# Reshaping an antibody interface against a DUF4258 protein

The starting design was an antibody Fv modelled against a helix and neighbouring strands of a bacterial DUF4258 domain-containing protein.

Target: MTRIIYTVHAKERMAVRGITDQMVHEALEVPDERGIGYGSRTLAYRRFAQGRIKVVYVEEKEQIVVITVMWED

Starting design: VH: EVQLVESGGGLVKPGGSLRLSCAASGYTSRYYAIHWVRQAPGKGLEWIGYISGNNGYKHYNEKFKTRFTISVDKAKNSAYLQMNSLRAEDTAVYYCTRESNSFDGLLYWGQGTLVTVSS VL: DIQMTQSPSSLSASVGDRVTITCRASEDIYGILAWYQQKPGKVPKLLIYDAATLQTGVPSRFSGTGSGTDYTLTISSLQPEDVATYFCQQSFDTNETFGQGTKLEIK

Computed backbone of the complex, before any changes:
Amino acid sequence: MTRIIYTVHAKERMAVRGITDQMVHEALEVPDERGIGYGSRTLAYRRFAQGRIKVVYVEEKEQIVVITVMWED
Amino acid sequence: EVQLVESGGGLVKPGGSLRLSCAASGYTSRYYAIHWVRQAPGKGLEWIGYISGNNGYKHYNEKFKTRFTISVDKAKNSAYLQMNSLRAEDTAVYYCTRESNSFDGLLYWGQGTLVTVSS
Amino acid sequence: DIQMTQSPSSLSASVGDRVTITCRASEDIYGILAWYQQKPGKVPKLLIYDAATLQTGVPSRFSGTGSGTDYTLTISSLQPEDVATYFCQQSFDTNETFGQGTKLEIK
Repeated sequence: MTRIIYTVHAKERMAVRGITDQMVHEALEVPDERGIGYGSRTLAYRRFAQGRIKVVYVEEKEQIVVITVMWED
Repeated sequence: EVQLVESGGGLVKPGGSLRLSCAASGYTSRYYAIHWVRQAPGKGLEWIGYISGNNGYKHYNEKFKTRFTISVDKAKNSAYLQMNSLRAEDTAVYYCTRESNSFDGLLYWGQGTLVTVSS
Repeated sequence: DIQMTQSPSSLSASVGDRVTITCRASEDIYGILAWYQQKPGKVPKLLIYDAATLQTGVPSRFSGTGSGTDYTLTISSLQPEDVATYFCQQSFDTNETFGQGTKLEIK
């Protein structure tokens, strides 16, 4: 029941990088790897046929805030 | 190797128009953004805007959005900056630069093209 | 819009000195900050992205730290080739902005 909120930056990078809402949701729900990012940020990784994405987010009490999303190369 | 080459700079009178080109070569991902950044002589860097090479999504610095237009031609692997109603304050070196798709940063830079707006 | 304020505007230091340049954002940018180096007569070059990650090929004497609104670029031991103007840039906001630059010279 955790609400997912996207920053404007995250949505812009998703549009530029061709990463969909569904890909982000799958990476957050069933990551193939999680990590600790710089500062208070958390990382979720998920491989798709097109490549592996990294979701950078912050966990809050009742929501996840997606800060940015990118390809891992 | 990714290379970016700007062209189309020159001398133009106030009120005039000029179109800059940014030709990309080398290996490129289909998911990329081309940014335009300018630098007036002896001054700092100023962000103009970007365009996605994949789907044409774009955004401008509000300062320029009524006078400047960014476009892309995927077949030529090129981006363009159309500048209208030019003023003396627009005198600068204009860079095109490519955002990485793997991090938030401007990774590849062209050499720049000088635009001089003078009577 | 998010304003980026660098300090100092210029500085002079000796070879071997530790140099610190700061950048303050007018609001939280969530670590979406890059540092660029521009040597005299050259084009800008990316040094650091995501606040603290060194770009490939950047010497390890460069480091970035910070979070929230306050960010720092450090050169642990200044070298002659580090004479340049340094810029921070936030890209968290839709209107991306650079700091005004810090000109670094050798005494």

Residues are numbered sequentially along each chain, not by an antibody scheme. The heavy chain covered the target helix around E12, R13, V16 and R17 and reached target W71, while the light chain lay against target H9, Y38, R41 and I67. All structures and binding effects described here were computed, and none was measured.

## 1. Light-chain D50S+S91A+F92Y+E96G

Light-chain S91 made a backbone hydrogen bond to target H9, and F92 rested on target T7 and H9. Light-chain D50 grazed target Y38 and R41, as E96 did target R13. With these substitutions, the predicted hold on the target loosened greatly.

Light-chain A91 and Y92 preserved the old contacts, but G96 made none, and heavy-chain E99 stopped packing against target R13. Removing two acids near target arginines may have been the cost.

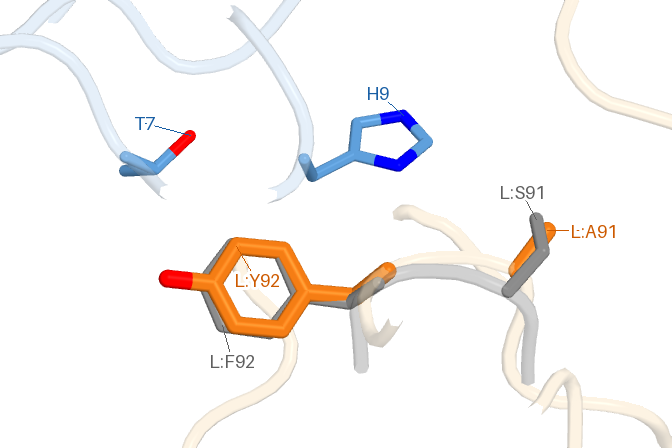
Light-chain F92Y and S91A beside target T7 and H9, with old side chains gray, new ones orange and target residues blue. The close-ups each come from a single predicted structure, whose polar contacts are dashed; some don't hold up in repeat predictions, and the text doesn't count them.

## 2. Heavy-chain S52F

Heavy-chain S52, in CDR-H2, sat against target V16. The computed outcome of S52F was a loss of binding.

The ring reached target A15 as well, but heavy-chain Y50, N55 and E99 each lost a contact, including a salt bridge to target R17. Its bulk probably displaced its neighbours.

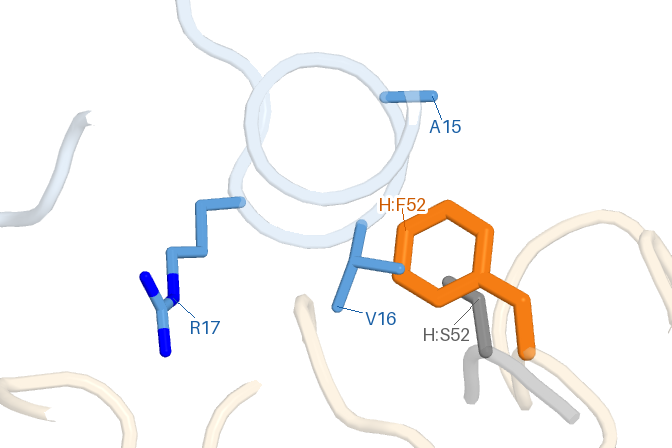
Heavy-chain S52F beside target A15, V16 and R17.

## 3. Heavy-chain Y31F+F103Y, light-chain Y30F+D50R

Heavy-chain Y31 covered target R17 and G18, and the F103 backbone bonded to that arginine. Light-chain Y30 contacted target R41 and I67, while D50 skimmed target Y38 and R41. Modelled binding for this variant showed a large loss relative to the current lead.

No reliable pose emerged, so contacts could not explain the result. Repulsion between light-chain R50 and target R41 was one possibility.

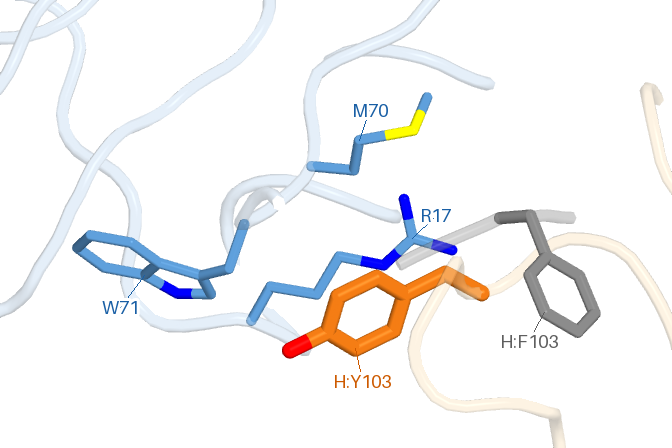
Heavy-chain F103Y with target R17, M70 and W71.

## 4. Heavy-chain N101Q

Consider heavy-chain N101Q, at a CDR-H3 position paired backbone to backbone with target W71. It improved predicted binding and became the current lead.

Glutamine kept the pairing and also packed against target W71, as heavy-chain Y31 now did. The extra methylene probably gave it the reach to meet the tryptophan.

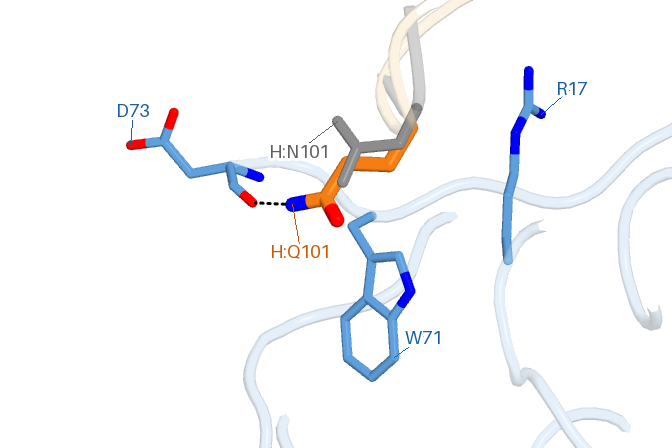
Heavy-chain N101Q with target R17, W71 and D73.

## 5. Light-chain Y30R

Light-chain Y30, in CDR-L1, leaned on target I67 and bonded through its backbone to target R41. With Y30R, the modelled hold tightened, and the substitution was carried forward.

Arginine retained both contacts and added a salt bridge to target E60. Its long stem apparently replaced the ring's packing while its tip reached an opposite charge. Among other shifts, light-chain E96 gained a salt bridge to target R13.

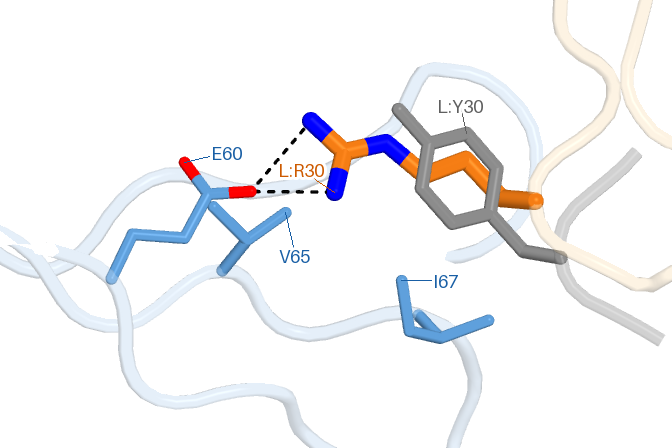
Light-chain Y30R near target E60, V65 and I67.

## 6. Heavy-chain F103Y+D104E, light-chain G31Y+T94N

Heavy-chain F103 and D104 both engaged target R17, with D104 also bonding to target H9 and T68. Light-chain G31 and T94 bonded to target R41 and E12, respectively. The predicted outcome was weaker binding.

Heavy-chain E104 added a salt bridge to target R13, and light-chain Y31 spread over target Y38, G39 and R41. However, heavy-chain Y103 lost its backbone bond and Q101 its packing on target W71, which may have outweighed those additions.

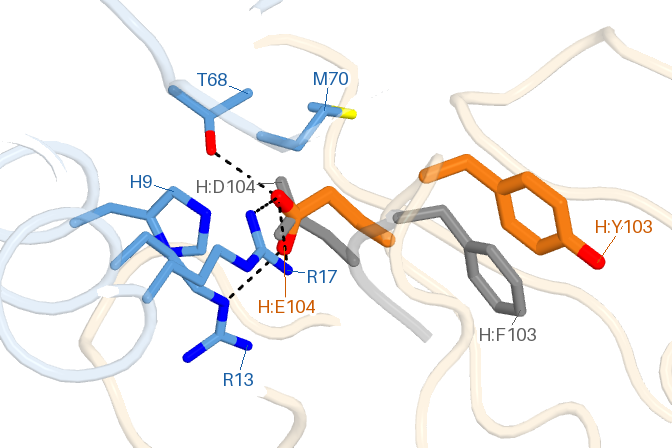
Heavy-chain D104E and F103Y among target H9, R13, R17, T68 and M70.

## 7. Heavy-chain S52A+N54R+D104N, light-chain G31L

Heavy-chain S52 touched target V16, N54 had no stable partner, and D104 linked target H9, R17 and T68. The light-chain G31 backbone bonded to target R41. Computed binding showed a gain over the current lead, and all four substitutions were kept.

Heavy-chain N104 hydrogen-bonded to all three partners, giving up the salt bridge to target R17, while A52 stayed on target V16 and R54 remained free. Light-chain L31 packed against target Y38 and R41. That added surface plausibly helped, though no substitution was tested alone.

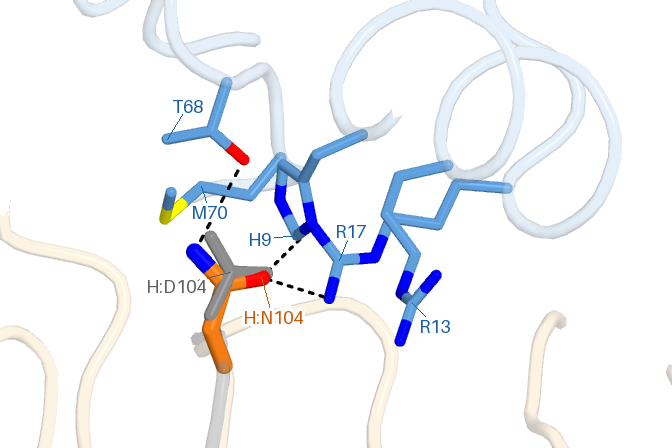
Heavy-chain D104N among target H9, R13, R17, T68 and M70.

## 8. Heavy-chain R30D+Y57L+E99A, light-chain L31T

Heavy-chain E99 formed salt bridges with target R13 and R17, Y57 lay along the target helix, and R30 brushed target Q50. Light-chain L31 covered target Y38 and R41. Replacing them worsened predicted binding sharply.

Heavy-chain A99 and D30 had no lasting contacts, L57 scarcely reached the helix, and light-chain T31 kept only target Y38. The missing salt bridges were a likely contributor.

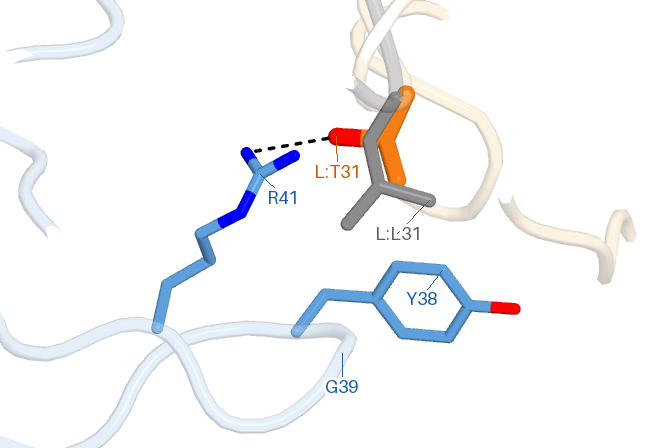
Light-chain L31T beside target Y38, G39 and R41.

## 9. Heavy-chain E99Q

This substitution removed the charge that heavy-chain E99 offered target R13 and R17 while keeping its shape. With E99Q, the predicted hold loosened.

Glutamine still packed against and hydrogen-bonded to target R13, but both salt bridges vanished. The charge itself therefore seemed to matter.

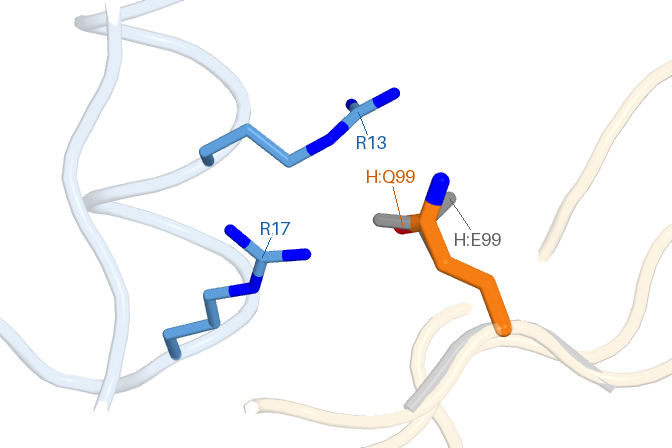
Heavy-chain E99Q with target R13 and R17.

## 10. Light-chain D50E

Light-chain D50, in CDR-L2, made only glancing contact with target R41. The computed outcome of D50E was no real change in binding, and the current lead stood.

Glutamate merely brushed target Y38 and T68, so the longer acid apparently found nothing firm to hold.

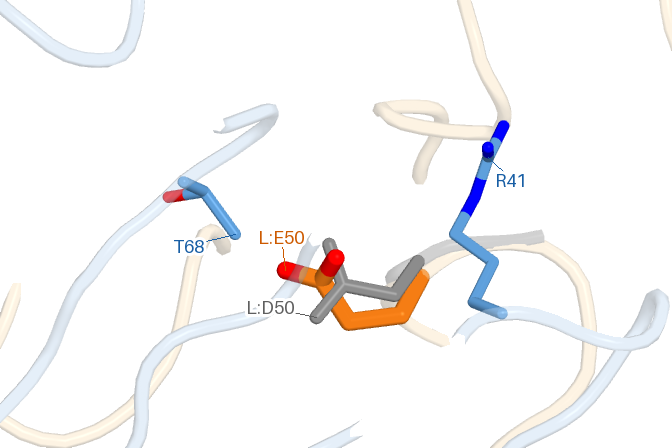
Light-chain D50E near target R41 and T68.

## 11. Heavy-chain Y31W+N55D+Y57T, light-chain A52K

Heavy-chain Y31 spanned target V16 to G18 and W71, N55 bonded to the target A15 backbone, and Y57 covered target E12, A15 and V16. Light-chain A52 met target Y38. Modelled binding for this variant fell below that of the current lead.

Heavy-chain W31 and light-chain K52 kept most of the old packing, whereas heavy-chain D55 and T57 disengaged. A weaker CDR-H2 grip on the helix was the likeliest cause.

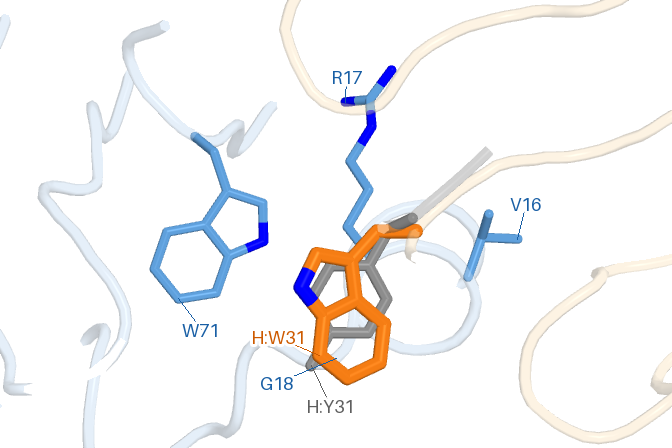
Heavy-chain Y31W against target V16, R17, G18 and W71.

## 12. Heavy-chain S102I

Consider heavy-chain S102I, which removed a hydroxyl bonded to the target W71 backbone. It left predicted binding about the same and was not adopted.

Isoleucine packed against target D73 instead, perhaps trading one modest contact for another.

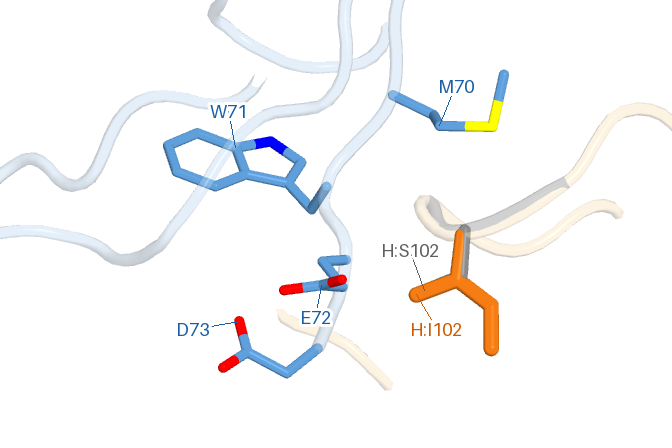
Heavy-chain S102I beside target M70, W71, E72 and D73.

## 13. Heavy-chain A52I+Y57I, light-chain I32H+T94N

Heavy-chain A52 and Y57 rested on the target helix. Light-chain I32 sat among target H9, I67 and T68, and T94 bonded to target E12. With these substitutions, the computed hold loosened.

Light-chain H32 added a bond to the target I67 backbone, but N94 lost the one to target E12. Heavy-chain I52 reached target A15, I57 lost contact, and N55 lost its bond. As with S52F, crowding in CDR-H2 may have contributed.

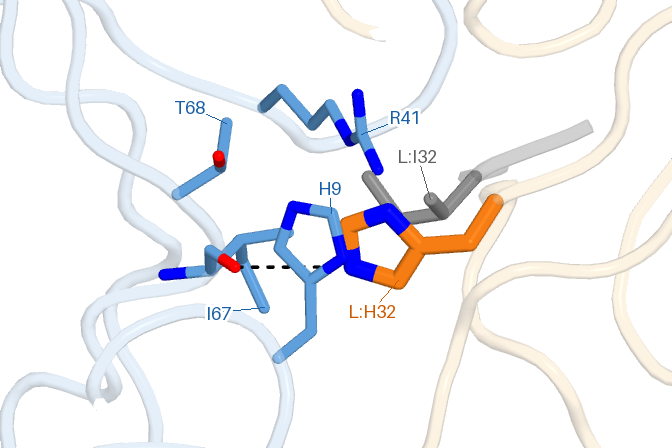
Light-chain I32H among target H9, R41, I67 and T68.

## 14. Heavy-chain E99M

Here a nonpolar side chain replaced heavy-chain E99, the acid paired with target R13 and R17. The predicted outcome was a large loss of binding.

Methionine hardly met either arginine, and heavy-chain N55 and Y57 lost helix contacts too. It probably fared worse than glutamine because it offered neither charge nor good hydrogen bonding.

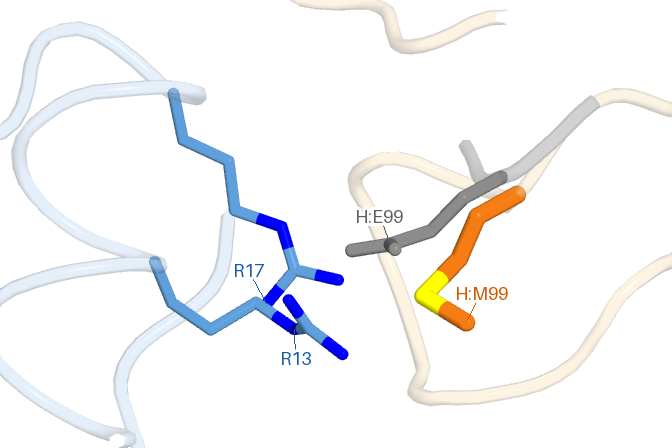
Heavy-chain E99M with target R13 and R17.

## 15. Heavy-chain R30L+N55I+N104H, light-chain F92I

Heavy-chain R30 grazed target Q50, N55 bonded to target A15, and N104 bonded to target H9, R17 and T68. Light-chain F92 rested on target T7. Computed binding came out far below that of the current lead.

Of those hydrogen bonds, only the one from heavy-chain H104 to target T68 survived. Light-chain I92 shifted to target H9. Breaking the polar network probably cost more than new contacts returned.

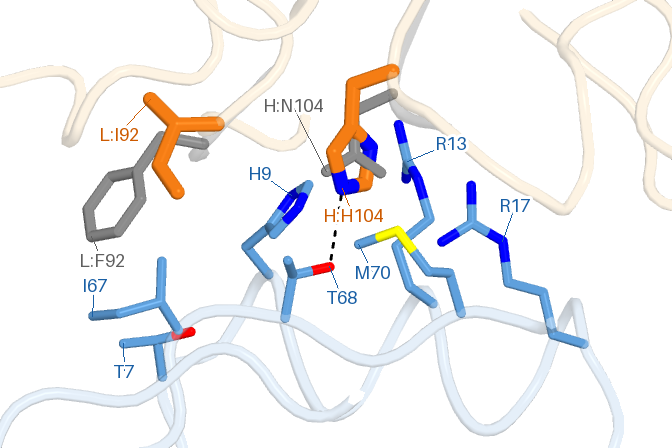
Heavy-chain N104H and light-chain F92I with target T7, H9, R13, R17, I67, T68 and M70.

## 16. Heavy-chain Y50M+N55S+S102R, light-chain L31I

Heavy-chain Y50, N55 and S102 hydrogen-bonded to target E12, A15 and W71, respectively, and light-chain L31 covered target Y38 and R41. Changing them left modelled binding essentially alone, so the current lead remained.

Heavy-chain S55 and light-chain I31 preserved their contacts, and heavy-chain R102 engaged target E72 and D73. Heavy-chain M50 lost the bond to target E12, but Y57 supplied one, possibly compensating.

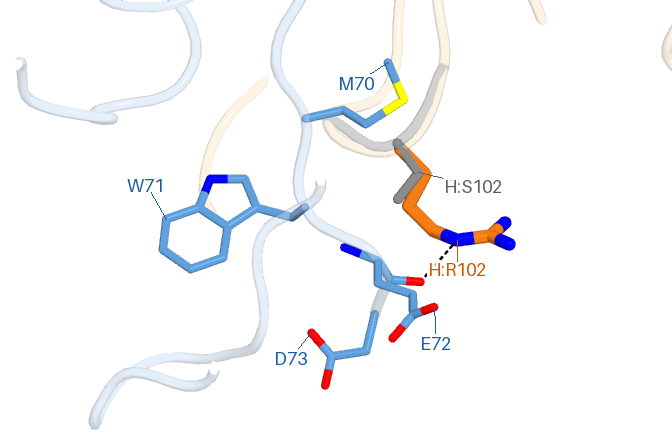
Heavy-chain S102R beside target M70, W71, E72 and D73.

## 17. Heavy-chain Y57F

Heavy-chain Y57 lay across target E12, A15 and V16. With Y57F, the predicted hold was effectively unchanged, and tyrosine was retained.

Phenylalanine kept all three contacts. Since leucine, threonine and isoleucine had largely lost them, the ring seemed to matter more than the hydroxyl.

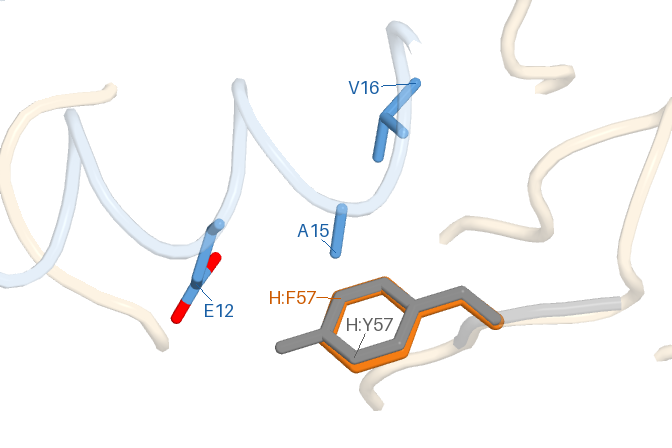
Heavy-chain Y57F against target E12, A15 and V16.

## 18. Heavy-chain R30K+Y31W+F103V, light-chain A52V

Heavy-chain R30 skimmed target Q50, Y31 packed around target R17 and W71, and the F103 backbone bonded to target R17. Light-chain A52 touched target Y38. The computed outcome was no real change in binding, and the variant was set aside.

Heavy-chain K30 was unengaged, W31 kept most of the packing and bonded to the target R17 backbone, and light-chain V52 stayed on target Y38. Heavy-chain V103 preserved its backbone bond, which apparently needed no aromatic ring.

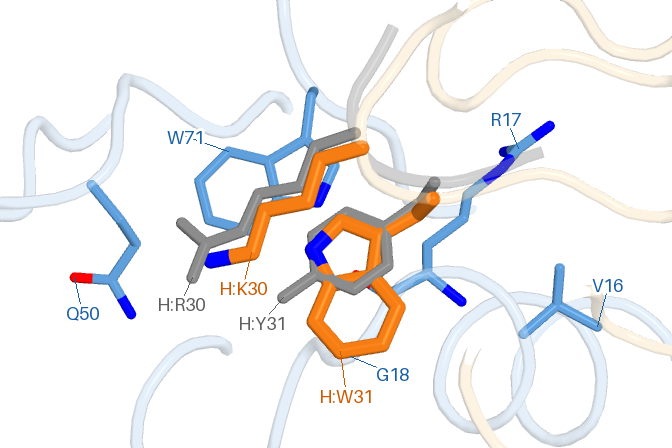
Heavy-chain Y31W and R30K with target V16, R17, G18, Q50 and W71.

## What this target wants from a binder

The best design was variant 7, carrying heavy-chain S52A+N54R+N101Q+D104N and light-chain Y30R+G31L. It was predicted to bind far better than the starting design, with a confidently modelled interface.

Final design: VH: EVQLVESGGGLVKPGGSLRLSCAASGYTSRYYAIHWVRQAPGKGLEWIGYIAGRNGYKHYNEKFKTRFTISVDKAKNSAYLQMNSLRAEDTAVYYCTRESQSFNGLLYWGQGTLVTVSS VL: DIQMTQSPSSLSASVGDRVTITCRASEDIRLILAWYQQKPGKVPKLLIYDAATLQTGVPSRFSGTGSGTDYTLTISSLQPEDVATYFCQQSFDTNETFGQGTKLEIK

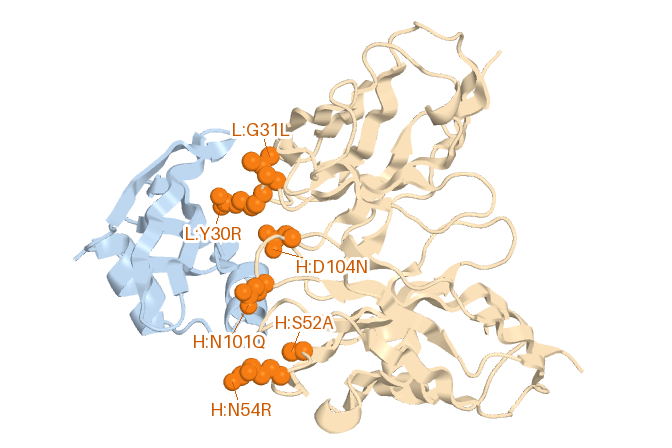
The final complex, with the target pale blue, the binder pale orange and side chains that differ from the start as orange spheres.

The predictions favored complementary charges: glutamate at heavy-chain 99 for target R13 and R17, and arginine at light-chain 30 for target E60. They also favored glutamine at heavy-chain 101 against target W71. Single substitutions supported all three.

Less directly, they favored aromatic rings at heavy-chain 31 and 57, a small residue at heavy-chain 52, a hydrogen-bond donor at heavy-chain 55, and asparagine at heavy-chain 104 among target H9, R17 and T68. Leucine or isoleucine suited light-chain 31 over target Y38 and R41, while heavy-chain 102 tolerated very different side chains.

The predictions argued against neutralizing heavy-chain E99 or crowding heavy-chain 52. With less certainty, because other substitutions came along, they also argued against removing the ring at heavy-chain 57, enlarging heavy-chain 104 or losing the acid at light-chain 50.